The target is a bacterial type II toxin-antitoxin system HicA family toxin.

Target sequence: MYNVIMKRKDVEQKLRKLGWWSGRHGGSHDIWTNGMMTTQVPRHKEINELTAKSILKKARINPPVEDE

Starting antibody Fv, numbered sequentially along each chain: VH: EVQLVESGPALVKPTQTLTLTCSFSGFSVSAKYTKISWIRQPPGKALEWLALIPLKKKSNYITYSSSLKTRLTISKDTSKSQVVLTMTNMDPVDTATYYCARMVLTIKQITRILDLWGRGTLVTVSS VL: QPVLTQPPSASGTPGQRVTISCSGSSSNSDDYGFSWYQQVPGTAPKLLIYGNDKRPSGVPDRFSGSKSATSASLAISGLQSEDEADYYCAADDPNVDGRIVFGGGTKLTVL

In silico complex, binder last:
């Protein structure tokens, strides 16, 4: 049994498709937002699949607030 | 001009429910991500964050202090430009100056900050 | 809940430089956006520094902020008597949406 990974840029592309954007580098993570909340993306080229799925689930459940 | 004004009772008896109103104006220039937050400060003590509510009508992303969340309710009436905080079961330890403040998300830093504060209202909880 | 630790007091004489520290309690603090608030006695807090080191319009450049790992620092150069106030660090934890955590505050006395 082996660890499954996702490439960070694939996670980032999926976040953009979900309407999230990046704006800040933290100490250990890049900080992404939908304008109301934030999520942290590890800075490594490859991200553990469970971590990536958790990030993307949060983004899918929480779409950006529509501009009125 | 952007303004925030707190209003509510100066004196509350123990066990009663406190209701505070934050009246605001001038947010038409703000991004859709503006929130109102409540912060309190017991006399001579540190600031304590309580709750936040987004001003945008369709947003219902509300967050409470984890230690106080069972006692707090925050709501908004955008037609009156008001945010209301209620806090149940008041106790003398809840004596504090209560502030409302504007919370904004800085675009480049992706950081939430309290860039404008009301003058505060002192609430004393005493028999 | 994260804790931000500040010294309870600090002092300096006019013209000198004073620093006020703010230590985050967790390794997650390295991702924080730090801010600083000045509170002159009897008044509401005022935003002094945001995003670790940015000054809002109207804040003199003798106030500066910095961050190293999990800690933040406020520096006040050219100390003036009107700088006598309470100073609060605060952190925006990107892992917990919307919550701002305040430090315990530092009372600055100008001698």
């Amino acid at each position: 049994m082996y660890n499954v990974i996702m490439k960070r840029k694939d996670v980032e592309q999926k976040l953009r498709k979900l309407g999230w954007w990046s704006g800040r580098h933290g100490g250990s993570h890049d900080i992404w937002t939908n304008g109301m909340m934030t999520t942290q993306v590890p800075r490594h080229k490859e991200i553990n699949e469970l971590t990536a799925k958790s990030i993307l689930k949060k983004a899918r459940i929480n779409p950006p607030v529509e501009d009125e | 001009e952007v303004q925030l004004v707190e209003s509510g009772p100066a004196l509350v008896k123990p066990t009663q429910t406190l209701t505070l109103t934050c009246s605001f104006s001038g947010f038409s220039v703000s991004a859709k991500y503006t929130k109102i937050s409540w912060i309190r400060q017991p006399p001579g003590k540190a600031l304590e964050w309580l709750a936040l509510i987004p001003l945008k009508k369709k947003s219902n992303y509300i967050t409470y202090s984890s230690s106080l969340k069972t006692r707090l309710t925050i709501s908004k009436d955008t037609s009156k430009s008001q945010v209301v905080l209620t806090m149940t079961n008041m106790d003398p330890v809840d004596t504090a100056t209560y502030y409302c403040a504007r919370m904004v998300l800085t675009i480049k830093q992706i950081t939430r900050i309290l860039d404008l504060w009301g003058r505060g209202t002192l609430v004393t909880v005493s028999s | 809940q994260p804790v931000l630790t500040q010294p309870p007091s600090a002092s300096g004489t006019p013209g000198q430089r004073v620093t006020i520290s703010c230590s985050g309690s967790s390794s997650n603090s390295d991702d924080y956006g730090f801010s600083w608030y000045q509170q002159v006695p009897g008044t509401a807090p005022k935003l002094l520094i945001y995003g670790n080191d940015k000054r809002p319009s109207g804040v003199p450049d003798r106030f500066s902020g910095s961050k190293s790992a999990t800690s933040a620092s406020l520096a006040i150069s050219g100390l003036q008597s009107e700088d006598e106030a309470d100073y609060y660090c605060a952190a925006d934890d990107p892992n917990v949406d919307g919550r701002i955590v305040f430090g315990g505050g530092t009372k600055l006395t100008v001698l």

All structures and outcomes here are computed predictions, and none has been checked by experiment.

## Round 1

VH K56→R + VH S59→P + VL Y32→L. K56 packs against target V65 and E68 and hydrogen-bonds to the E66 backbone. S59 grazes target M36 and V65, and Y32 grazes target R24.

Predicted affinity is essentially unchanged, so the baseline stays. R56 adds a salt bridge to target E68 and P59 packs on V65, but lost packing elsewhere may offset them.

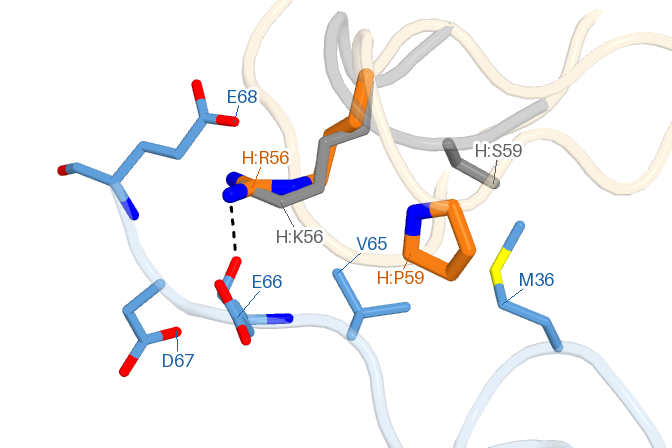
VH K56→R + VH S59→P beside target M36 and V65–E68, with old side chains gray, new ones orange and target residues blue. Only one of the repeated predictions is pictured each time, with dashes for its possible hydrogen bonds; the text follows the consensus of the predictions, so the two can differ.

## Round 2

VH I107→R + VH R112→F + VL N95→I. I107 has no steady contact, R112 skims target M36–T38, and N95 skims target Q40.

The set is expected to enhance affinity and becomes the baseline. R107 only brushes target W21, F112 brushes G35–T38, and I95 has no steady partner. These contacts do not explain the gain.

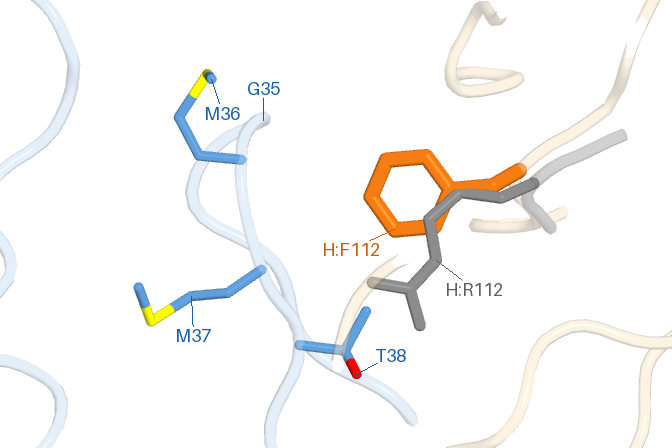
VH R112→F beside target G35–T38.

## Round 3

VH S30→E + VH K35→Q + VH I110→V. S30 has no steady contact, K35 rests on target M36, and I110 packs against target S22–R24, I31 and T33.

Predicted binding holds level, and the baseline stands. E30 finds no partner and Q35 scarcely reaches target M36. V110 keeps target G23, R24 and T33 and hydrogen-bonds to R24 through its backbone, suggesting that a smaller hydrophobic residue fits.

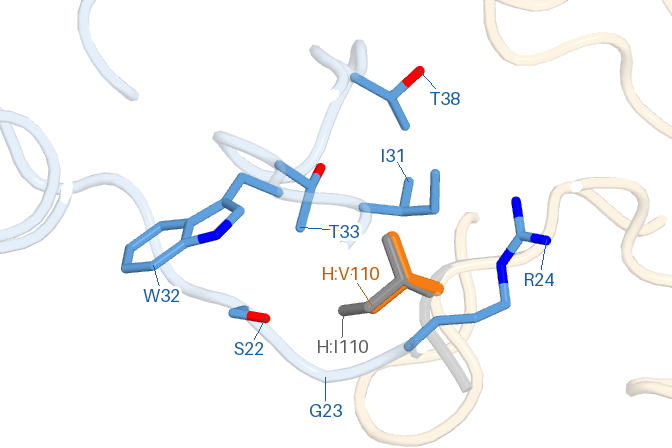
VH I110→V with target S22–R24, I31–T33 and T38.

## Round 4

VH P54→W + VH S59→R + VL D97→Y. P54 packs on target M36, which S59 grazes along with V65. D97 packs on target M37, hydrogen-bonds to T38 and forms a salt bridge with K58.

These changes are predicted to weaken binding and are dropped. W54 still meets target M36, and R59 brushes I61. Y97 retains only the packing on target M37, so losing the carboxylate's polar bonds is a likely cost.

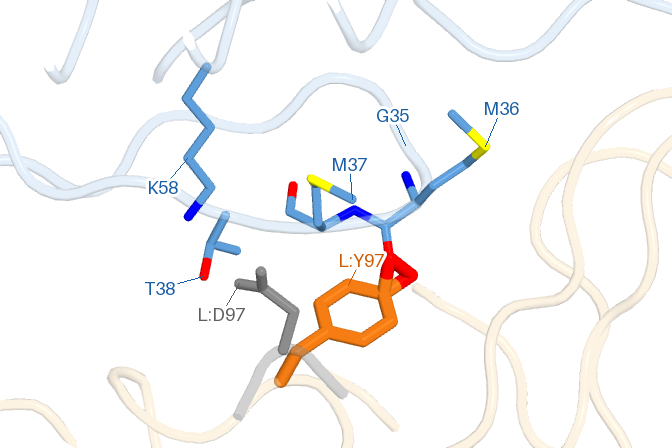
VL D97→Y near target G35–T38 and K58.

## Round 5

VH Y33→F + VH R107→N + VL D31→S. Y33 packs on target W21 and G35, and R107 brushes W21. D31 hydrogen-bonds to target R24, the G27–H29 backbone and the H29 and Q40 side chains.

Predicted affinity is lower, and the baseline is kept. The complex has no reliable placement, so new contacts cannot be read. Serine, shorter and uncharged, probably cannot sustain D31's network, though the other changes may contribute.

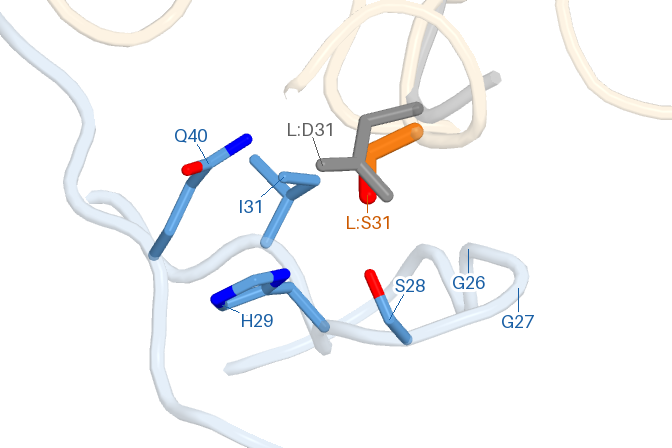
VL D31→S at target G26–H29, I31 and Q40.

## Round 6

VH L105→P + VH K108→N + VH I110→L + VL G33→A. L105 packs on target T33 and G35, and I110 on target S22–R24, I31 and T33. K108 and VL G33 lie at the fringe of target R24.

The predicted effect is negligible, and nothing carries forward. P105 loses contact, L110 keeps part of the packing, and N108 gains a backbone hydrogen bond to target W21. Gains and losses may cancel.

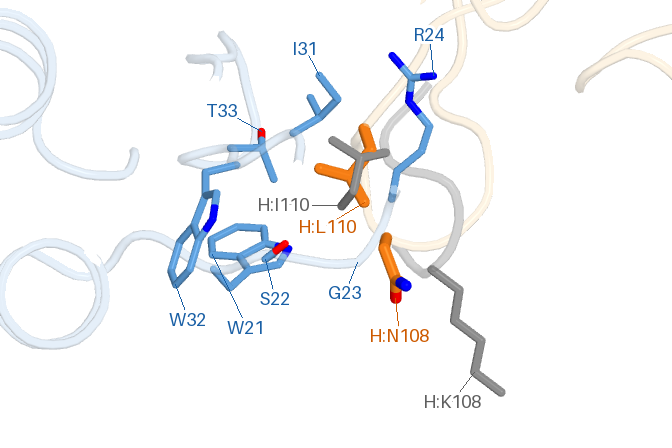
VH I110→L + VH K108→N along target W21–R24 and I31–T33.

## Round 7

VH K108→R + VH F112→L + VL D30→S. K108 skims target G23 and R24, and F112 skims target G35–T38. D30 pairs backbone to backbone with target G27 and hydrogen-bonds to S28.

The baseline remains, with predicted affinity about equal. R108 stays peripheral and L112 loses touch. S30 gives up target S28 but keeps the G27 backbone bond, which may matter more than the side chain.

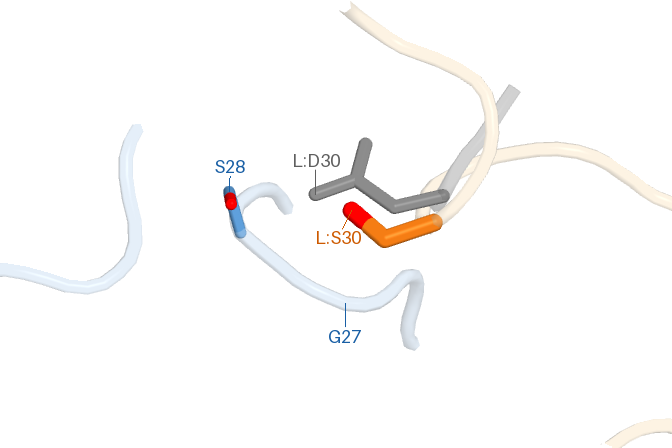
VL D30→S next to target G27 and S28.

## Round 8

VH S30→E + VH P54→D + VH I110→V + VH T111→V. S30 has no steady partner and P54 rests on target M36. I110 covers target S22–R24, I31 and T33, while T111 packs on R24.

Together they are predicted to boost binding and form the new baseline. V110 packs on target G23, I31 and T33, with a backbone hydrogen bond to R24, and VL D92 gains a salt bridge to R24. E30, D54 and V111 touch little. E30 and V110 also appeared in round 3, so either D54 or V111 contributes, or Q35 masked a benefit there.

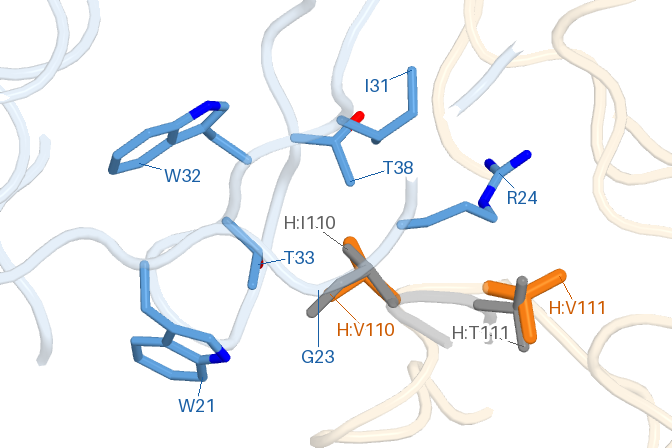
VH I110→V + VH T111→V near target G23, R24, I31–T33 and T38.

## Round 9

VH Y33→I + VL Y32→F + VL G33→P. VH Y33 packs on target G35. VL Y32 makes a backbone hydrogen bond to target R24, which G33 grazes.

The combination is expected to reduce affinity and is set aside. F32 packs on target I31 and Q40, and P33 on R24. However, VH I33 loses contact and VH K32 loses its salt bridge to target D67, which may outweigh the new packing.

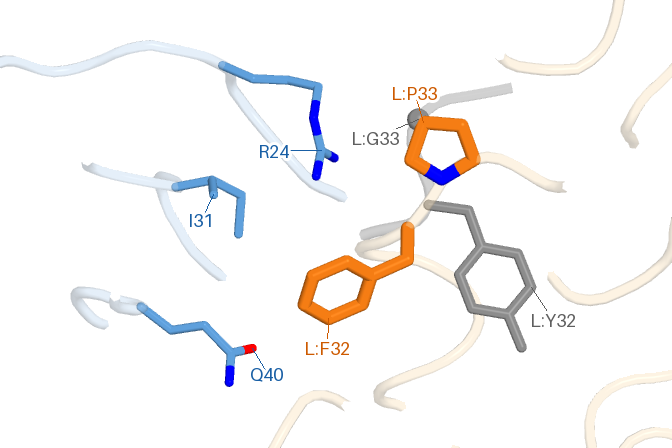
VL Y32→F + VL G33→P with target R24, I31 and Q40.

## Round 10

VH K32→G + VH Q109→E + VL I95→N. K32 packs on target V65 and forms a salt bridge with D67. Q109 brushes target G23 and R24, and I95 brushes target Q40.

Predicted affinity is higher, making this the baseline. G32 has no steady contact, and the restored N95 remains marginal. E109 makes a backbone hydrogen bond to target R24, and its negative charge may suit that arginine. Glycine could also let CDR-H1 settle differently, but no change is tested alone.

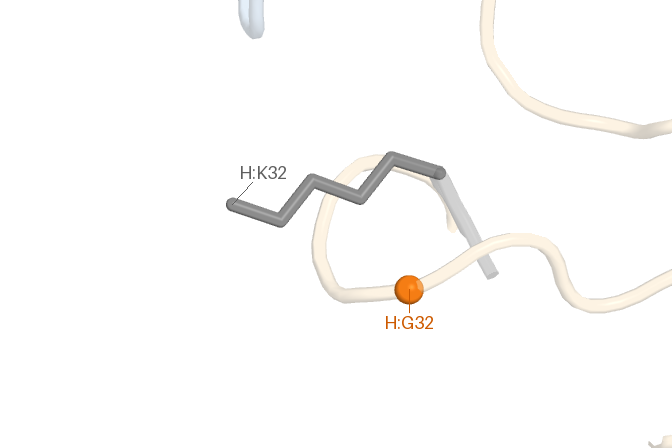
VH K32→G, with the old binder laid onto the new pose and no target residue close enough to draw.

## Round 11

VH K35→Q + VL G33→A + VL N95→I. K35 hydrogen-bonds to the target M36 backbone. G33 and N95 lightly touch target R24 and Q40, respectively.

This set is predicted to diminish binding and is not kept. Q35 preserves the hydrogen bond, A33 packs on target R24, and I95 stays marginal. VH L105 loses target T38, but the contacts offer no clear explanation.

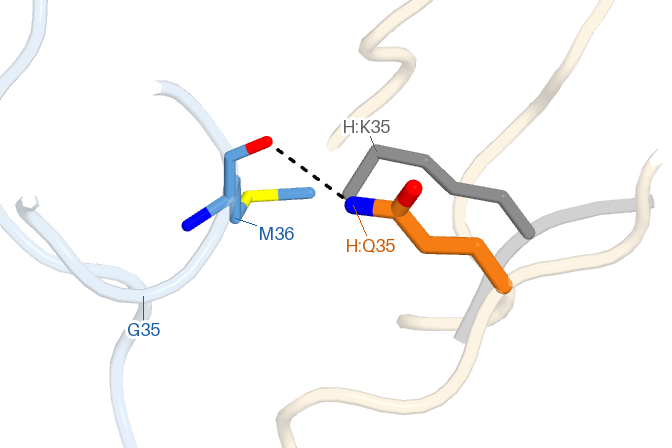
VH K35→Q beside target G35 and M36.

## Round 12

VH V110→Q + VL D31→H + VL G33→D. V110 packs on target G23, I31 and T33. D31 hydrogen-bonds to target R24 and G27–H29, and G33 grazes R24.

Predicted affinity is far lower, so the baseline holds. No dependable pose emerges. Histidine probably cannot replace the compact carboxylate that accepts bonds from the target loop, and polar glutamine may suit V110's patch poorly.

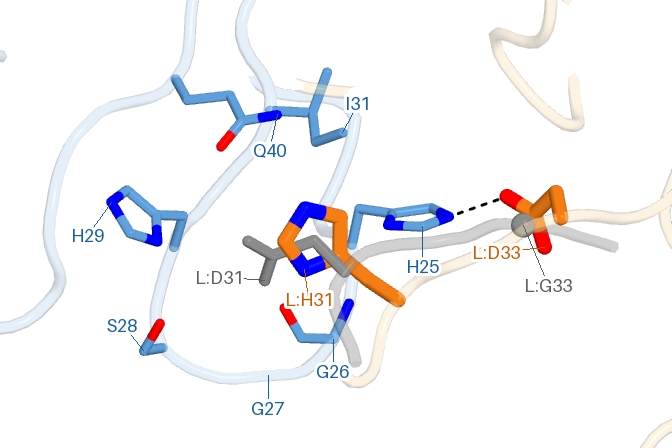
VL D31→H + VL G33→D at target H25–H29, I31 and Q40.

## Round 13

VH Y33→H + VH K35→F + VL D97→I. Y33 packs on target G35 and M36 and hydrogen-bonds to the V65 backbone. K35 bonds to the target M36 backbone, and D97 to target T38 and K58.

The changes are predicted to weaken binding greatly and are discarded. H33 and I97 still pack around target M36, which F35 only grazes. All three lose their polar bonds, and packing apparently cannot compensate.

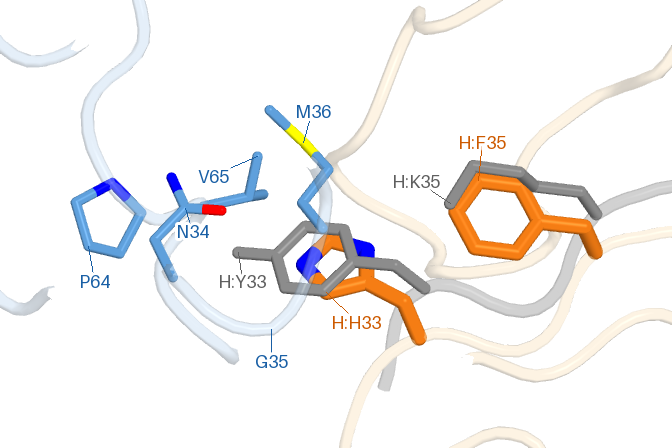
VH Y33→H + VH K35→F near target N34–M36, P64 and V65.

## Round 14

VH Y33→E + VH K57→Y + VH V111→L + VL D97→Q. Y33 engages target G35, M36 and V65, K57 packs on target E68, and V111 skims R24. D97 bonds to target T38 and K58.

A large reduction in affinity is expected, and the baseline stays. E33 and Y57 barely reach the target, while L111 packs on target R24. Q97 keeps the hydrogen bonds to target T38 but loses the K58 salt bridge. That charge pair and the lost Y33 ring are both plausible causes.

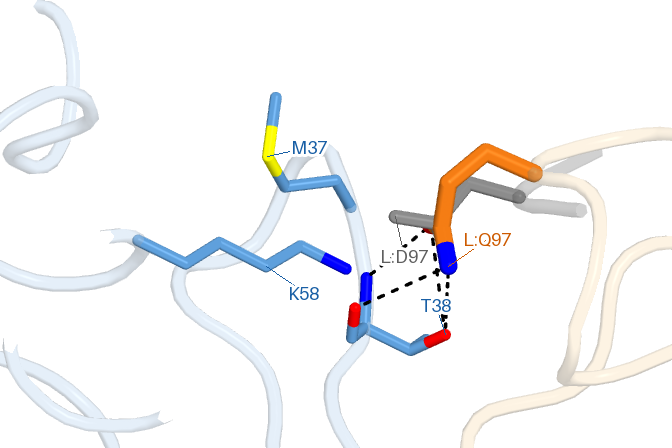
VL D97→Q with target M37, T38 and K58.

## Round 15

VH Y33→L + VH S59→G + VL P94→E. Y33 packs on target G35 and M36 and bonds to the V65 backbone. S59 grazes target M36 and V65, and P94 packs on target Q40.

Predicted binding is sharply diminished, and the set is dropped. L33 touches target G35 and V65 but loses M36 and the hydrogen bond. G59 has no partner, and E94 trades packing for a backbone bond to target Q40. Losing the tyrosine may be costly, as may loosening CDR-L3 by removing proline.

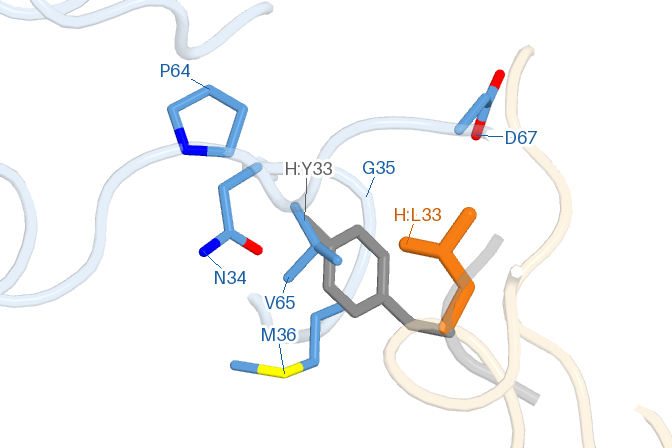
VH Y33→L near target N34–M36, P64, V65 and D67.

## Best design

The round 10 baseline is best overall. Its predicted affinity is far higher than the start's, with moderate confidence in the modelled interface. It carries VH S30→E + K32→G + P54→D + I107→R + Q109→E + I110→V + T111→V + R112→F, while VL is back to its starting sequence.

Final sequence: VH: EVQLVESGPALVKPTQTLTLTCSFSGFSVEAGYTKISWIRQPPGKALEWLALIDLKKKSNYITYSSSLKTRLTISKDTSKSQVVLTMTNMDPVDTATYYCARMVLTRKEVVFILDLWGRGTLVTVSS VL: QPVLTQPPSASGTPGQRVTISCSGSSSNSDDYGFSWYQQVPGTAPKLLIYGNDKRPSGVPDRFSGSKSATSASLAISGLQSEDEADYYCAADDPNVDGRIVFGGGTKLTVL

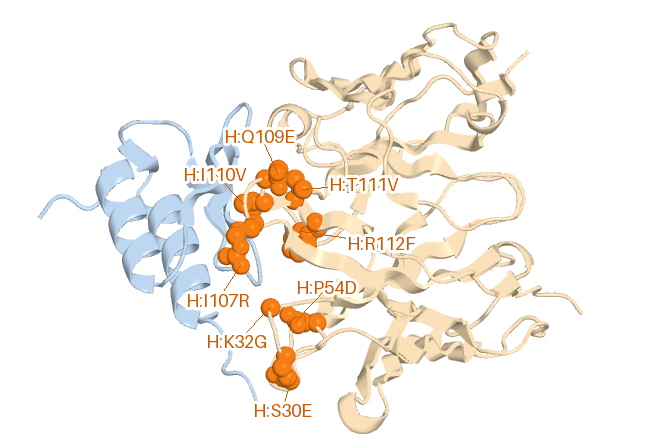
The final complex, with the target pale blue, the binder pale orange and side chains that differ from the start as orange spheres.

## What the target wants

The predictions favor aspartate at VL 31, bonding to the target G27–H29 loop, and at VL 97, pairing with target T38 and K58. They also favor tyrosine at VH 33, whose ring packs on target G35 and M36 while the residue bonds to the V65 backbone. Every set replacing one of these lowers predicted affinity, although none isolates the replacement.

VH 110 appears to need a hydrophobic side chain, such as valine, against target G23, I31 and T33. In the best model, VH E109 and V110 offer backbone bonds to target R24, VH L105 and K35 meet the target G35–T38 stretch, and VH K56 pairs with D67 in the target's acidic tail. VL 30 and VH 108 seem more tolerant.

The predictions argue against removing either key carboxylate, replacing VH Y33, or trading polar bonds for extra packing, and they cast doubt on a polar residue at VH 110.